Designing a minibinder against an HxlR-family transcriptional regulator

A tryptophan stands out in the binding site of this Hyphomicrobiales protein, on a largely helical, hydrophobic surface bordered by polar residues. No binding was measured: every structure and outcome here is a prediction.

Target sequence: MEQRDRPMGHCTRANEVISLVGDKWTVHIVMLLTQGKRRFTEIERAVDGISRKMLTVTLRALERDGFVERTVYPTVPLRVEYCLTDLGFEMAEPLRALGNWAIANQERVFDARRRFDGQAGETMAINAHKERR

Starting binder, 68 residues: SSSSEASELFQLLMYQLSQVIKEFPDGDAEEVFDEFISQVKEEYGVDFSEEDKEAVRSFVRFLFEHFQ

Predicted complex (target, then binder):
């Protein structure tokens, strides 16, 4: 029988966190929660286009990594709220700065990339023709 | 839109940071930070101001302090 449970000795939690915050929805959820605690439906409504399944998965991952706390209040009906932990706020600070940078610099970066891709293709074609002389 | 492009740029930064960490598994936070800045400049033409570098450094240090 083939062994399939070999340990991933090189998998780090840092890469798991990077993968989580690089996901389409996570930064929006974290930034929303810096403004105060929220219920599930309030988050769903504020994060445009997220499905309930994806919101559930993301909040669970944030809770598992210690960034979000889920609190159940014994009210009628039951009230469930999500908030950032102290660790979650510590992460949110640099994420906000990086997000603001991305907003401020998106046009410049994508314009440069488009020019590079056009020049690289044009240069390669020119060099190929010259060498075949 | 600009919001979609900013989200894409952020995702590219996170992808690149993940790649640097994988390529330099024995690197400390400052070595990973330095390499990340160099690779992002080379790959995407991104040139961070000193203030923006501090935001990047802060995130890398956060990861290494809490999630190594």
């Amino acid at each position: 029988m083939e062994q399939r449970d070999r340990p991933m000795g090189h998998c780090t939690r840092a890469n798991e966190v990077i993968s989580l915050v690089g996901d389409k929805w996570t930064v929006h959820i974290v930034m929303l929660l810096t403004q105060g605690k929220r219920r599930f439906t309030e988050i769903e409504r504020a994060v445009d286009g997220i499905s309930r399944k994806m919101l559930t998965v993301t909040l669970r991952a944030l809770e598992r990594d210690g960034f979000v706390e889920r609190t159940v209040y014994p009210t009628v009906p039951l009230r469930v709220e999500y908030c950032l932990t102290d660790l979650g706020f510590e992460m949110a600070e640099p994420l906000r700065a990086l997000g603001n940078w991305a907003i401020a610099n998106q046009e410049r970066v994508f314009d440069a990339r488009r020019r590079f891709d056009g020049q690289a293709g044009e240069t390669m074609a020119i060099n190929a023709h010259k060498e075949r002389r | 839109s600009s919001s979609s492009e900013a989200s894409e740029l952020f995702q590219l930064l996170m992808y690149q940071l993940s790649q640097v960490i994988k390529e330099f598994p024995d690197g400390d936070a400052e070595e990973v930070f330095d390499e990340f800045i160099s690779q992002v400049k080379e790959e995407y033409g991104v040139d961070f101001s000193e203030e923006d570098k501090e935001a990047v450094r802060s995130f890398v240090r956060f990861l290494f302090e809490h999630f190594q």

The binder's first and third helices provide most of the starting interface, and its L13, V46, F48 and D52 gather around that tryptophan, target W101. Each trial mutates the working design, the best binder so far, and is compared with it.

Q: What does Q11H+F62D do to the starting binder?

A: It is predicted to destabilize the complex severely, leaving no reliable pose. Binder Q11 only grazes the target, but F62, in helix 3, lies against target F67, L87, E90 and M91. Aspartate probably suits this greasy patch with its acidic neighbor poorly.

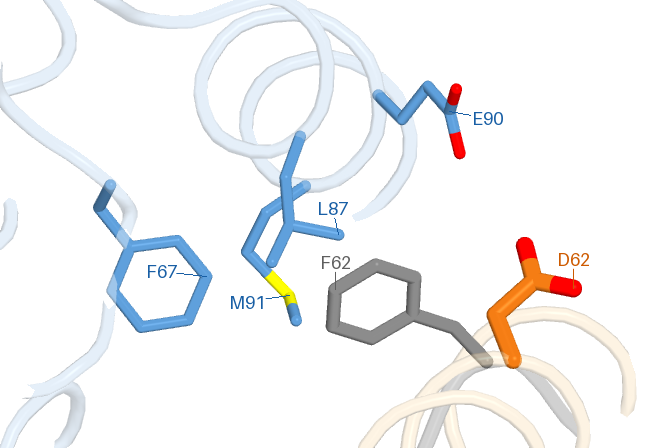
F62D beside target F67, L87, E90 and M91, with the old side chain gray, the new one orange and target residues blue. Here and below, any dashes link polar atoms that lie close in one sampled model; the text follows the consensus of the predictions, so the two can differ.

Q: How does Q11P+L12Q+L17A+L63E fare?

A: Predicted binding is sharply reduced, and the binder cannot be placed with confidence. Its L17 and L63 normally cover target I18. Shrinking one and charging the other may undo that seal, while proline could disrupt helix 1.

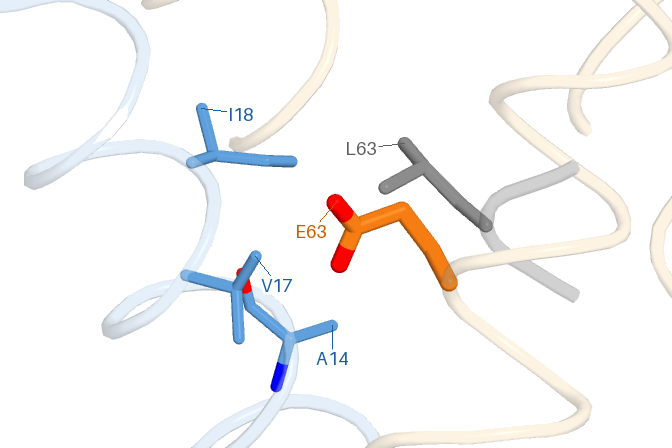
L63E near target A14, V17 and I18.

Q: What follows from S7L+D26E?

A: The modelled interface improves, and this becomes the working design. In helix 1, serine 7 only brushes target K24, whereas leucine rests against it, plausibly along the lysine's hydrocarbon stem. Loop residue 26 makes no lasting contact either way, so leucine is the likelier contributor.

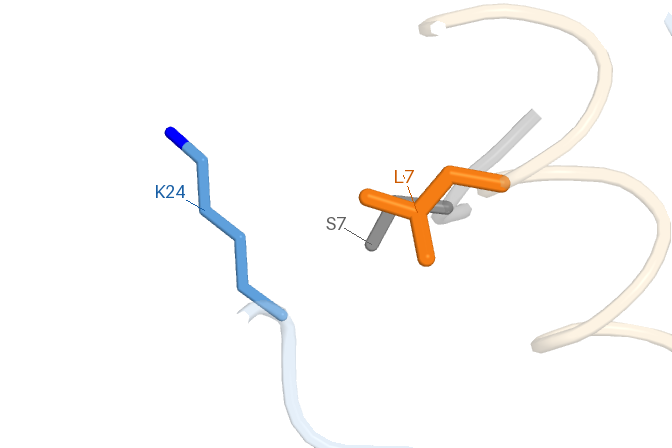
S7L beside target K24.

Q: What is the effect of A6F+P25H+E26H+Q68S?

A: It is predicted to be very damaging. Binder F6 reaches target G99 and A102 as well as I103, but the mutations at 25 and 68 each remove a hydrogen bond to target H10. Those losses, or crowding by the ring, may outweigh the added contact.

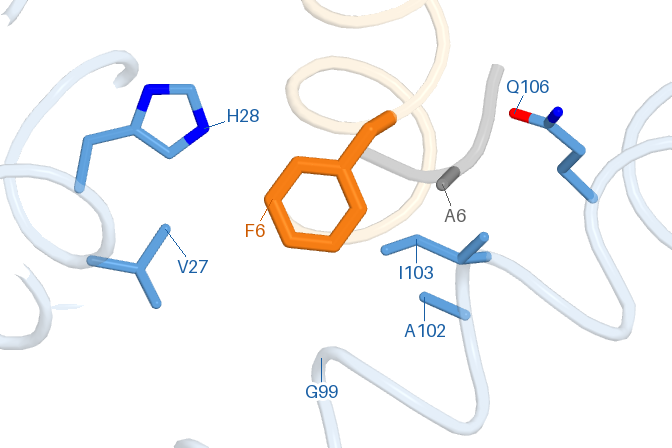
A6F near target G99, A102 and I103.

Q: And A6H+K41Y+E42W+Q68F?

A: The modelled interface deteriorates greatly. Histidine 6 loosens alanine's contact with target I103, and binder F68 trades the hydrogen bond to target H10 for contact with target C11 and A14. The new aromatics in helix 2 stay clear of the target and so offer no evident compensation.

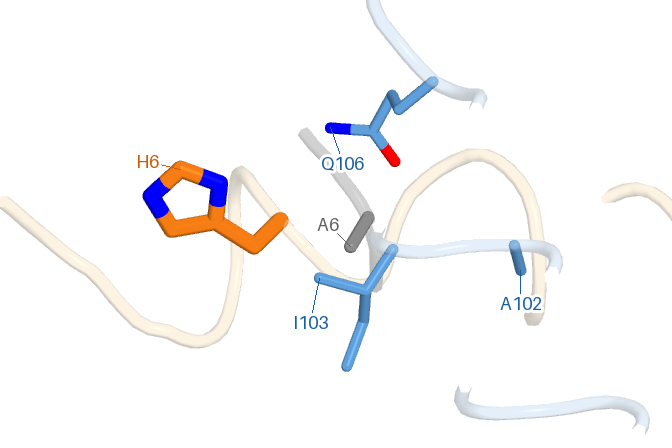
A6H near target A102, I103 and Q106.

Q: What happens with F10V+L63V?

A: Predicted binding is much reduced. Binder F10 lies against target V27, L95 and L98, and valine seems too short to fill that space. Binder V63 keeps target I18 but exchanges V17 for A14, and binder F59 loses target L95.

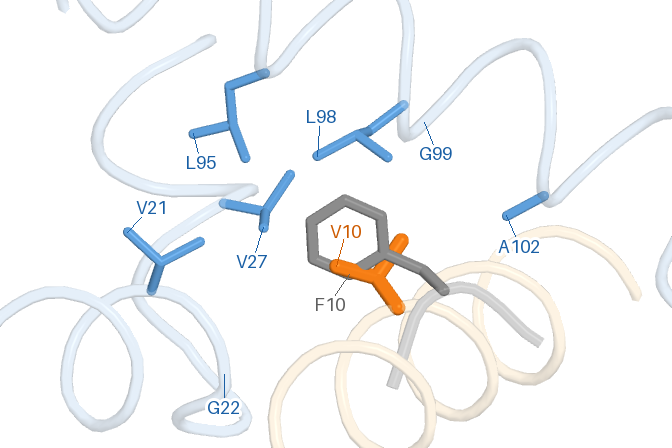
F10V among target V27, L95 and L98.

Q: How does S2M+I21F+Y44L+V56A compare?

A: It is predicted to be advantageous, and all four mutations are carried forward. Binder M2 meets target I103, binder F21 lies on target A14 and I18 where isoleucine touched C11, and L44 in helix 2 engages target V109. Position 56 still only skims target L98. Broader hydrophobic coverage may explain the gain, though no mutation is isolated.

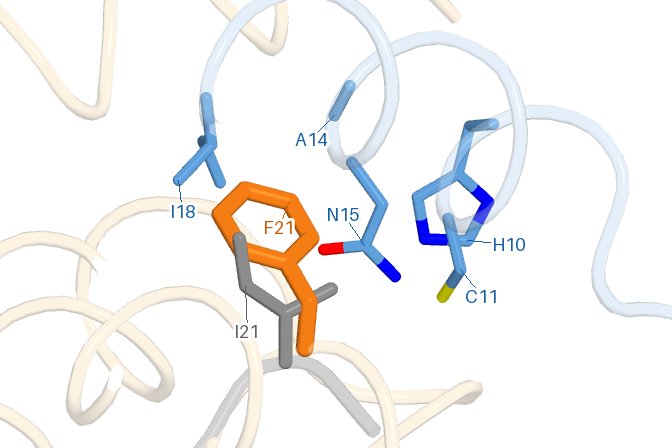
I21F near target C11, A14 and I18.

Q: What comes of A6L+F48L+E65Y+H66M?

A: The set is predicted to destabilize the complex greatly, and no dependable pose emerges. Replacing binder E65 removes a likely repulsion from target E90, but methionine cannot reproduce binder H66's hydrogen bond to that glutamate. The binder also gives up its F48 ring against target W101 and enlarges position 6.

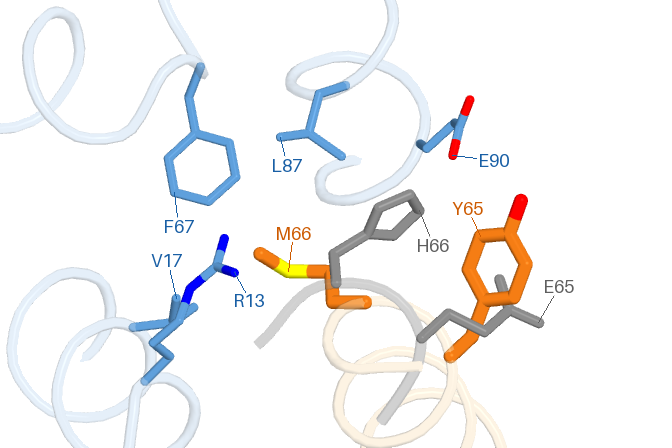
H66M and E65Y near target L87 and E90.

Q: What does M2T+E8F+Q11L+L63K do?

A: Predicted binding is heavily reduced, with the binder's placement uncertain. Binder E8 normally forms a salt bridge with target R113, and binder Q11 now hydrogen-bonds to the backbone of target G22. Nonpolar side chains can do neither, and lysine 63 would bring charge to target V17 and I18.

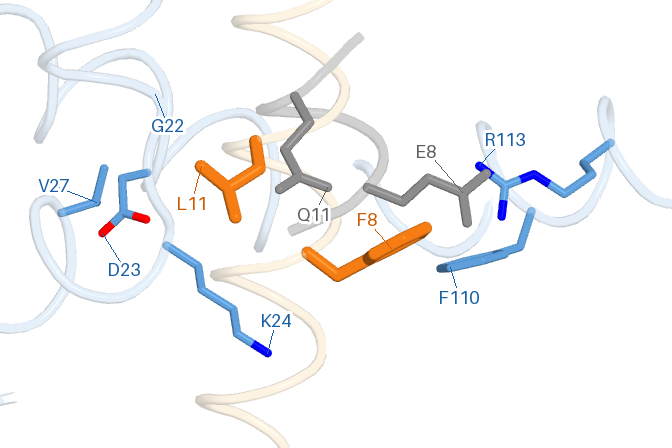
Q11L and E8F near target G22, F110 and R113.

Q: How does L7I+L9I+F59Y+L63M fare?

A: It is predicted to be highly damaging. Binder I7 retreats from target K24, and binder I9 loses target N105 and F110 while gaining Q106. Binder Y59 and M63 keep their partners. Isoleucine branches nearer the backbone than leucine, which may spoil the fit of helix 1.

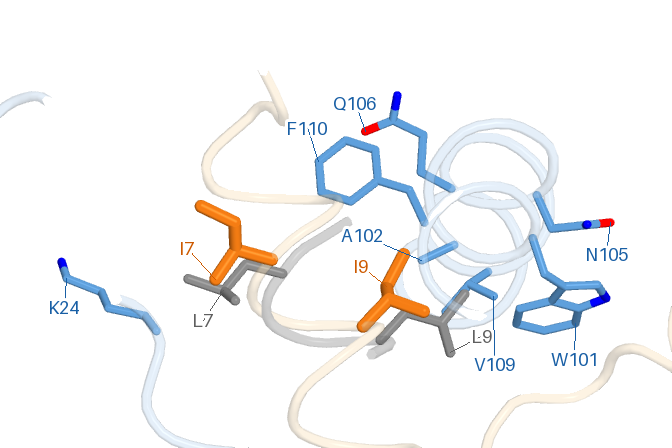
L9I and L7I near target K24, W101 and F110.

Q: What about A6P+E26P+F48Y+F67Y?

A: The modelled interface deteriorates badly. Proline 6 loses contact with target I103 and the backbone hydrogen bond to target Q106. Binder M2 and S3 also let go, suggesting a distorted start to helix 1. Tyrosine 48 keeps target W101, while tyrosine 67 exchanges target L87 for A14.

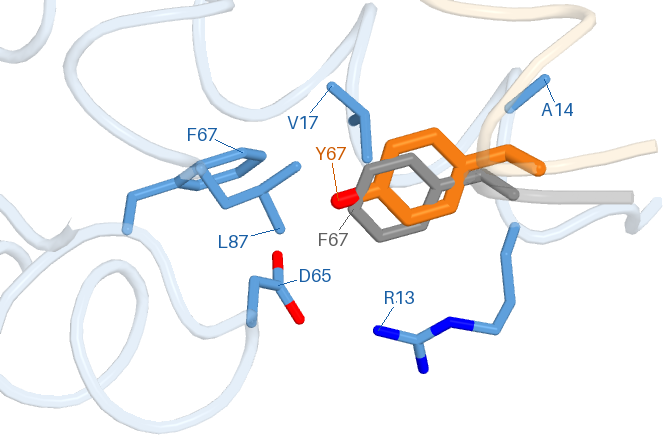
F67Y near target R13, A14, V17 and L87.

Q: What is the result of E26A+F48Y+F59Y+F62H?

A: Predicted binding is greatly reduced, without a trustworthy pose. Three binder phenylalanines become more polar: F48 by target W101, F59 by target P94, L95 and L98, and F62 by target L87 and M91. Burying polar groups on these surfaces is probably costly.

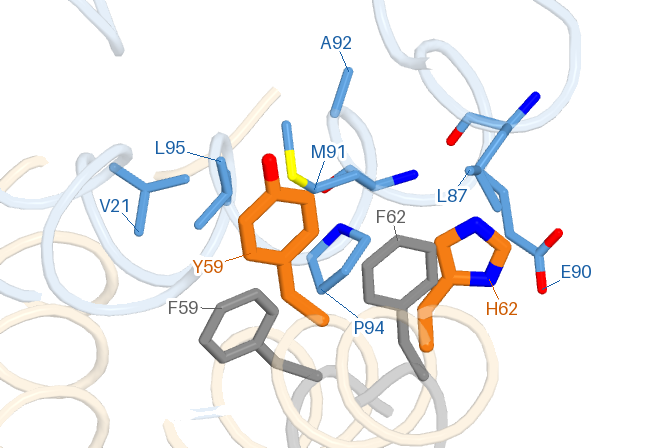
F59Y and F62H, laid onto the working design's pose, near target L87, M91, P94 and L95.

Q: How does F21M+L63F compare?

A: The pair is predicted to destabilize the complex markedly. Binder M21 still meets target A14 and I18, and binder F63 still meets target V17 and I18. Although binder M14 loses target V21, the contacts do not explain so large a decline.

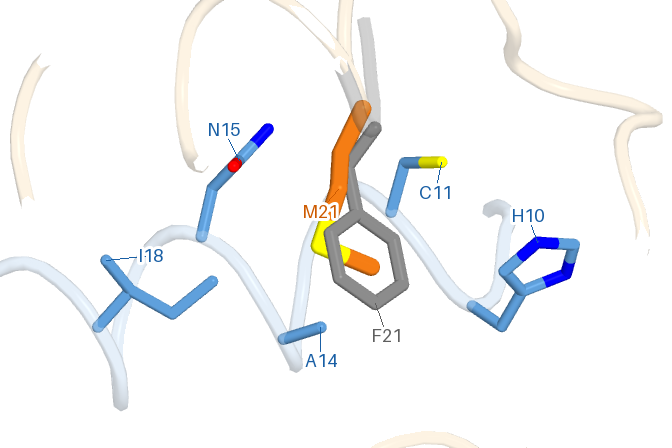
F21M near target A14 and I18.

Q: And M2S+P25Q+L63F+Q68L?

A: This is predicted to be very damaging. Binder S2 loses target I103, binder L68 loses target H10, and hydrogen bonds from binder S3, Q11 and S18 disappear. F63 again keeps its partners, but its bulk might nudge the binder out of register.

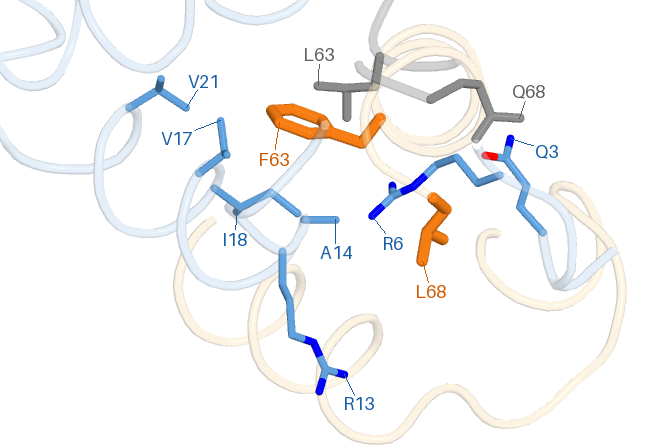
L63F and Q68L near target R6, V17 and I18.

Q: What does D28S+V46A do?

A: Predicted binding is essentially unchanged, and the working design stays as it is. Binder residue 28 has no lasting target contact. Alanine 46 keeps target W101 but gives up R108 and V109, and binder E5 loses its salt bridge to target R114, so these edge contacts appear dispensable here.

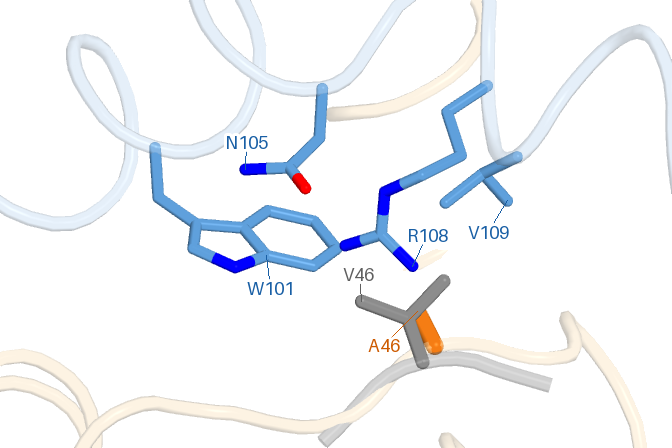
V46A near target W101, R108 and V109.

Q: What follows from E5V+F10M+L17A+S18L?

A: The modelled interface deteriorates drastically, and no credible pose remains. Helix 1 forfeits E5's charge pairing with target R114, F10's ring against target L95 and L98, L17's reach toward target I18, and S18's hydrogen bond to target N15. Their shares cannot be separated.

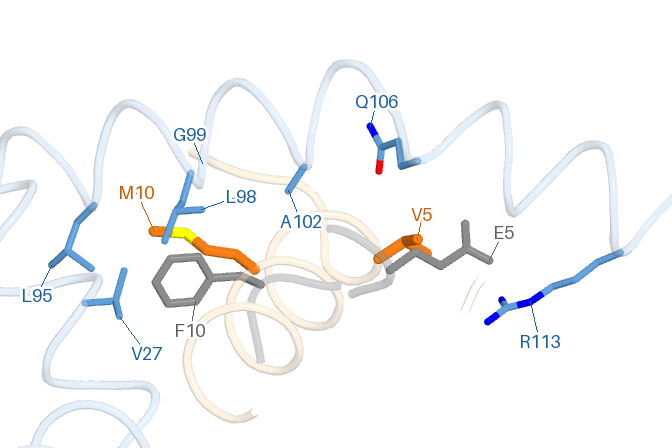
F10M and E5V near target V27, L95, L98 and Q106.

Q: How does L63D+F67Y fare?

A: It is predicted to be severely damaging, leaving the binding mode unresolved. Aspartate would set a charge against nonpolar target V17 and I18, probably the main liability. Tyrosine adds a hydroxyl where the binder's F67 meets the target's own F67 and L87.

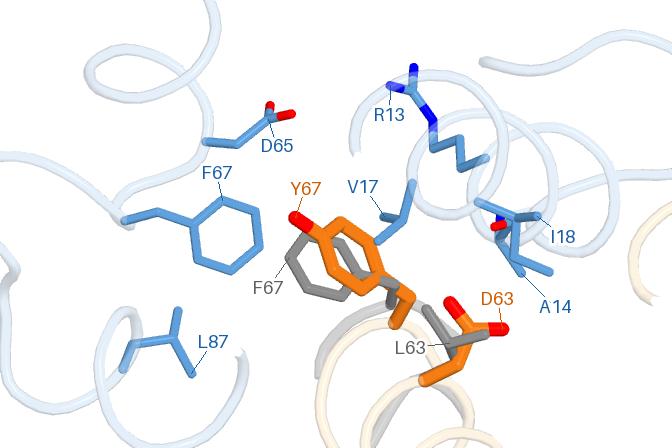
F67Y and L63D near target V17, I18, F67 and L87.

Q: What is the effect of L17Q+F64Q?

A: Predicted binding is strongly reduced, and the pose is in doubt. Glutamine 17 offers an amide to target I18 in place of leucine's hydrocarbon. Binder F64 makes no lasting target contact, so any effect there may come through the binder's own fold.

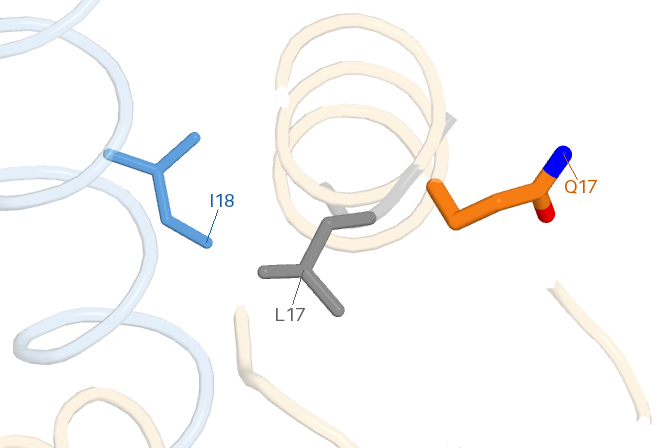
L17Q, laid onto the working design's pose, beside target I18.

The best design overall combines S7L+D26E with S2M+I21F+Y44L+V56A. It has a confidently modelled interface and better predicted binding than the start.

Final sequence: SMSSEALELFQLLMYQLSQVFKEFPEGDAEEVFDEFISQVKEELGVDFSEEDKEAARSFVRFLFEHFQ

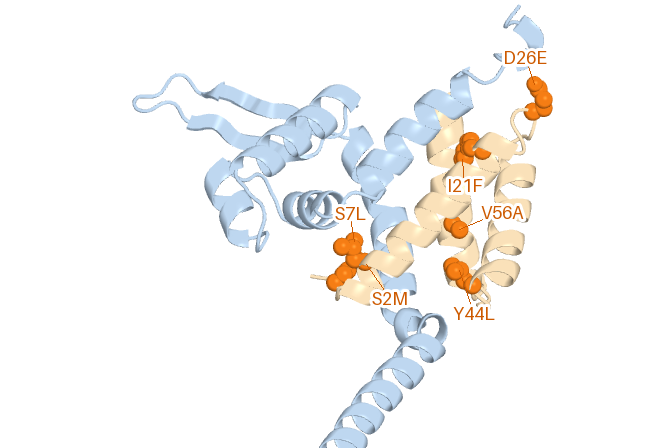
The final complex, with the target pale blue, the binder pale orange and side chains that differ from the start as orange spheres.

The predictions favor broad, closely fitted hydrophobic coverage of this target, although mutations always came in groups and single-position preferences are inferences. Binder L9, L13 and F48 surround target W101, and binder F10 and F59 cover target L95 and L98. Binder M14, L17, F21 and L63 enclose target I18, while binder F62 and F67 cover target L87. At the margins, the favored design adds nonpolar M2, L7 and L44 against target I103, K24 and V109.

The predictions also favor keeping polar partners at the rim: binder E8 for target R113, Q11 for target G22, S18 for target N15, H66 for target E90 and Q68 for target H10. They favor a small alanine at binder position 6 and leucine at 63, since every variant changing either fares much worse, whereas position 46 can shrink. They argue against charged or polar groups on the hydrophobic patches, proline in helix 1, and smaller side chains at binder positions 10 and 17.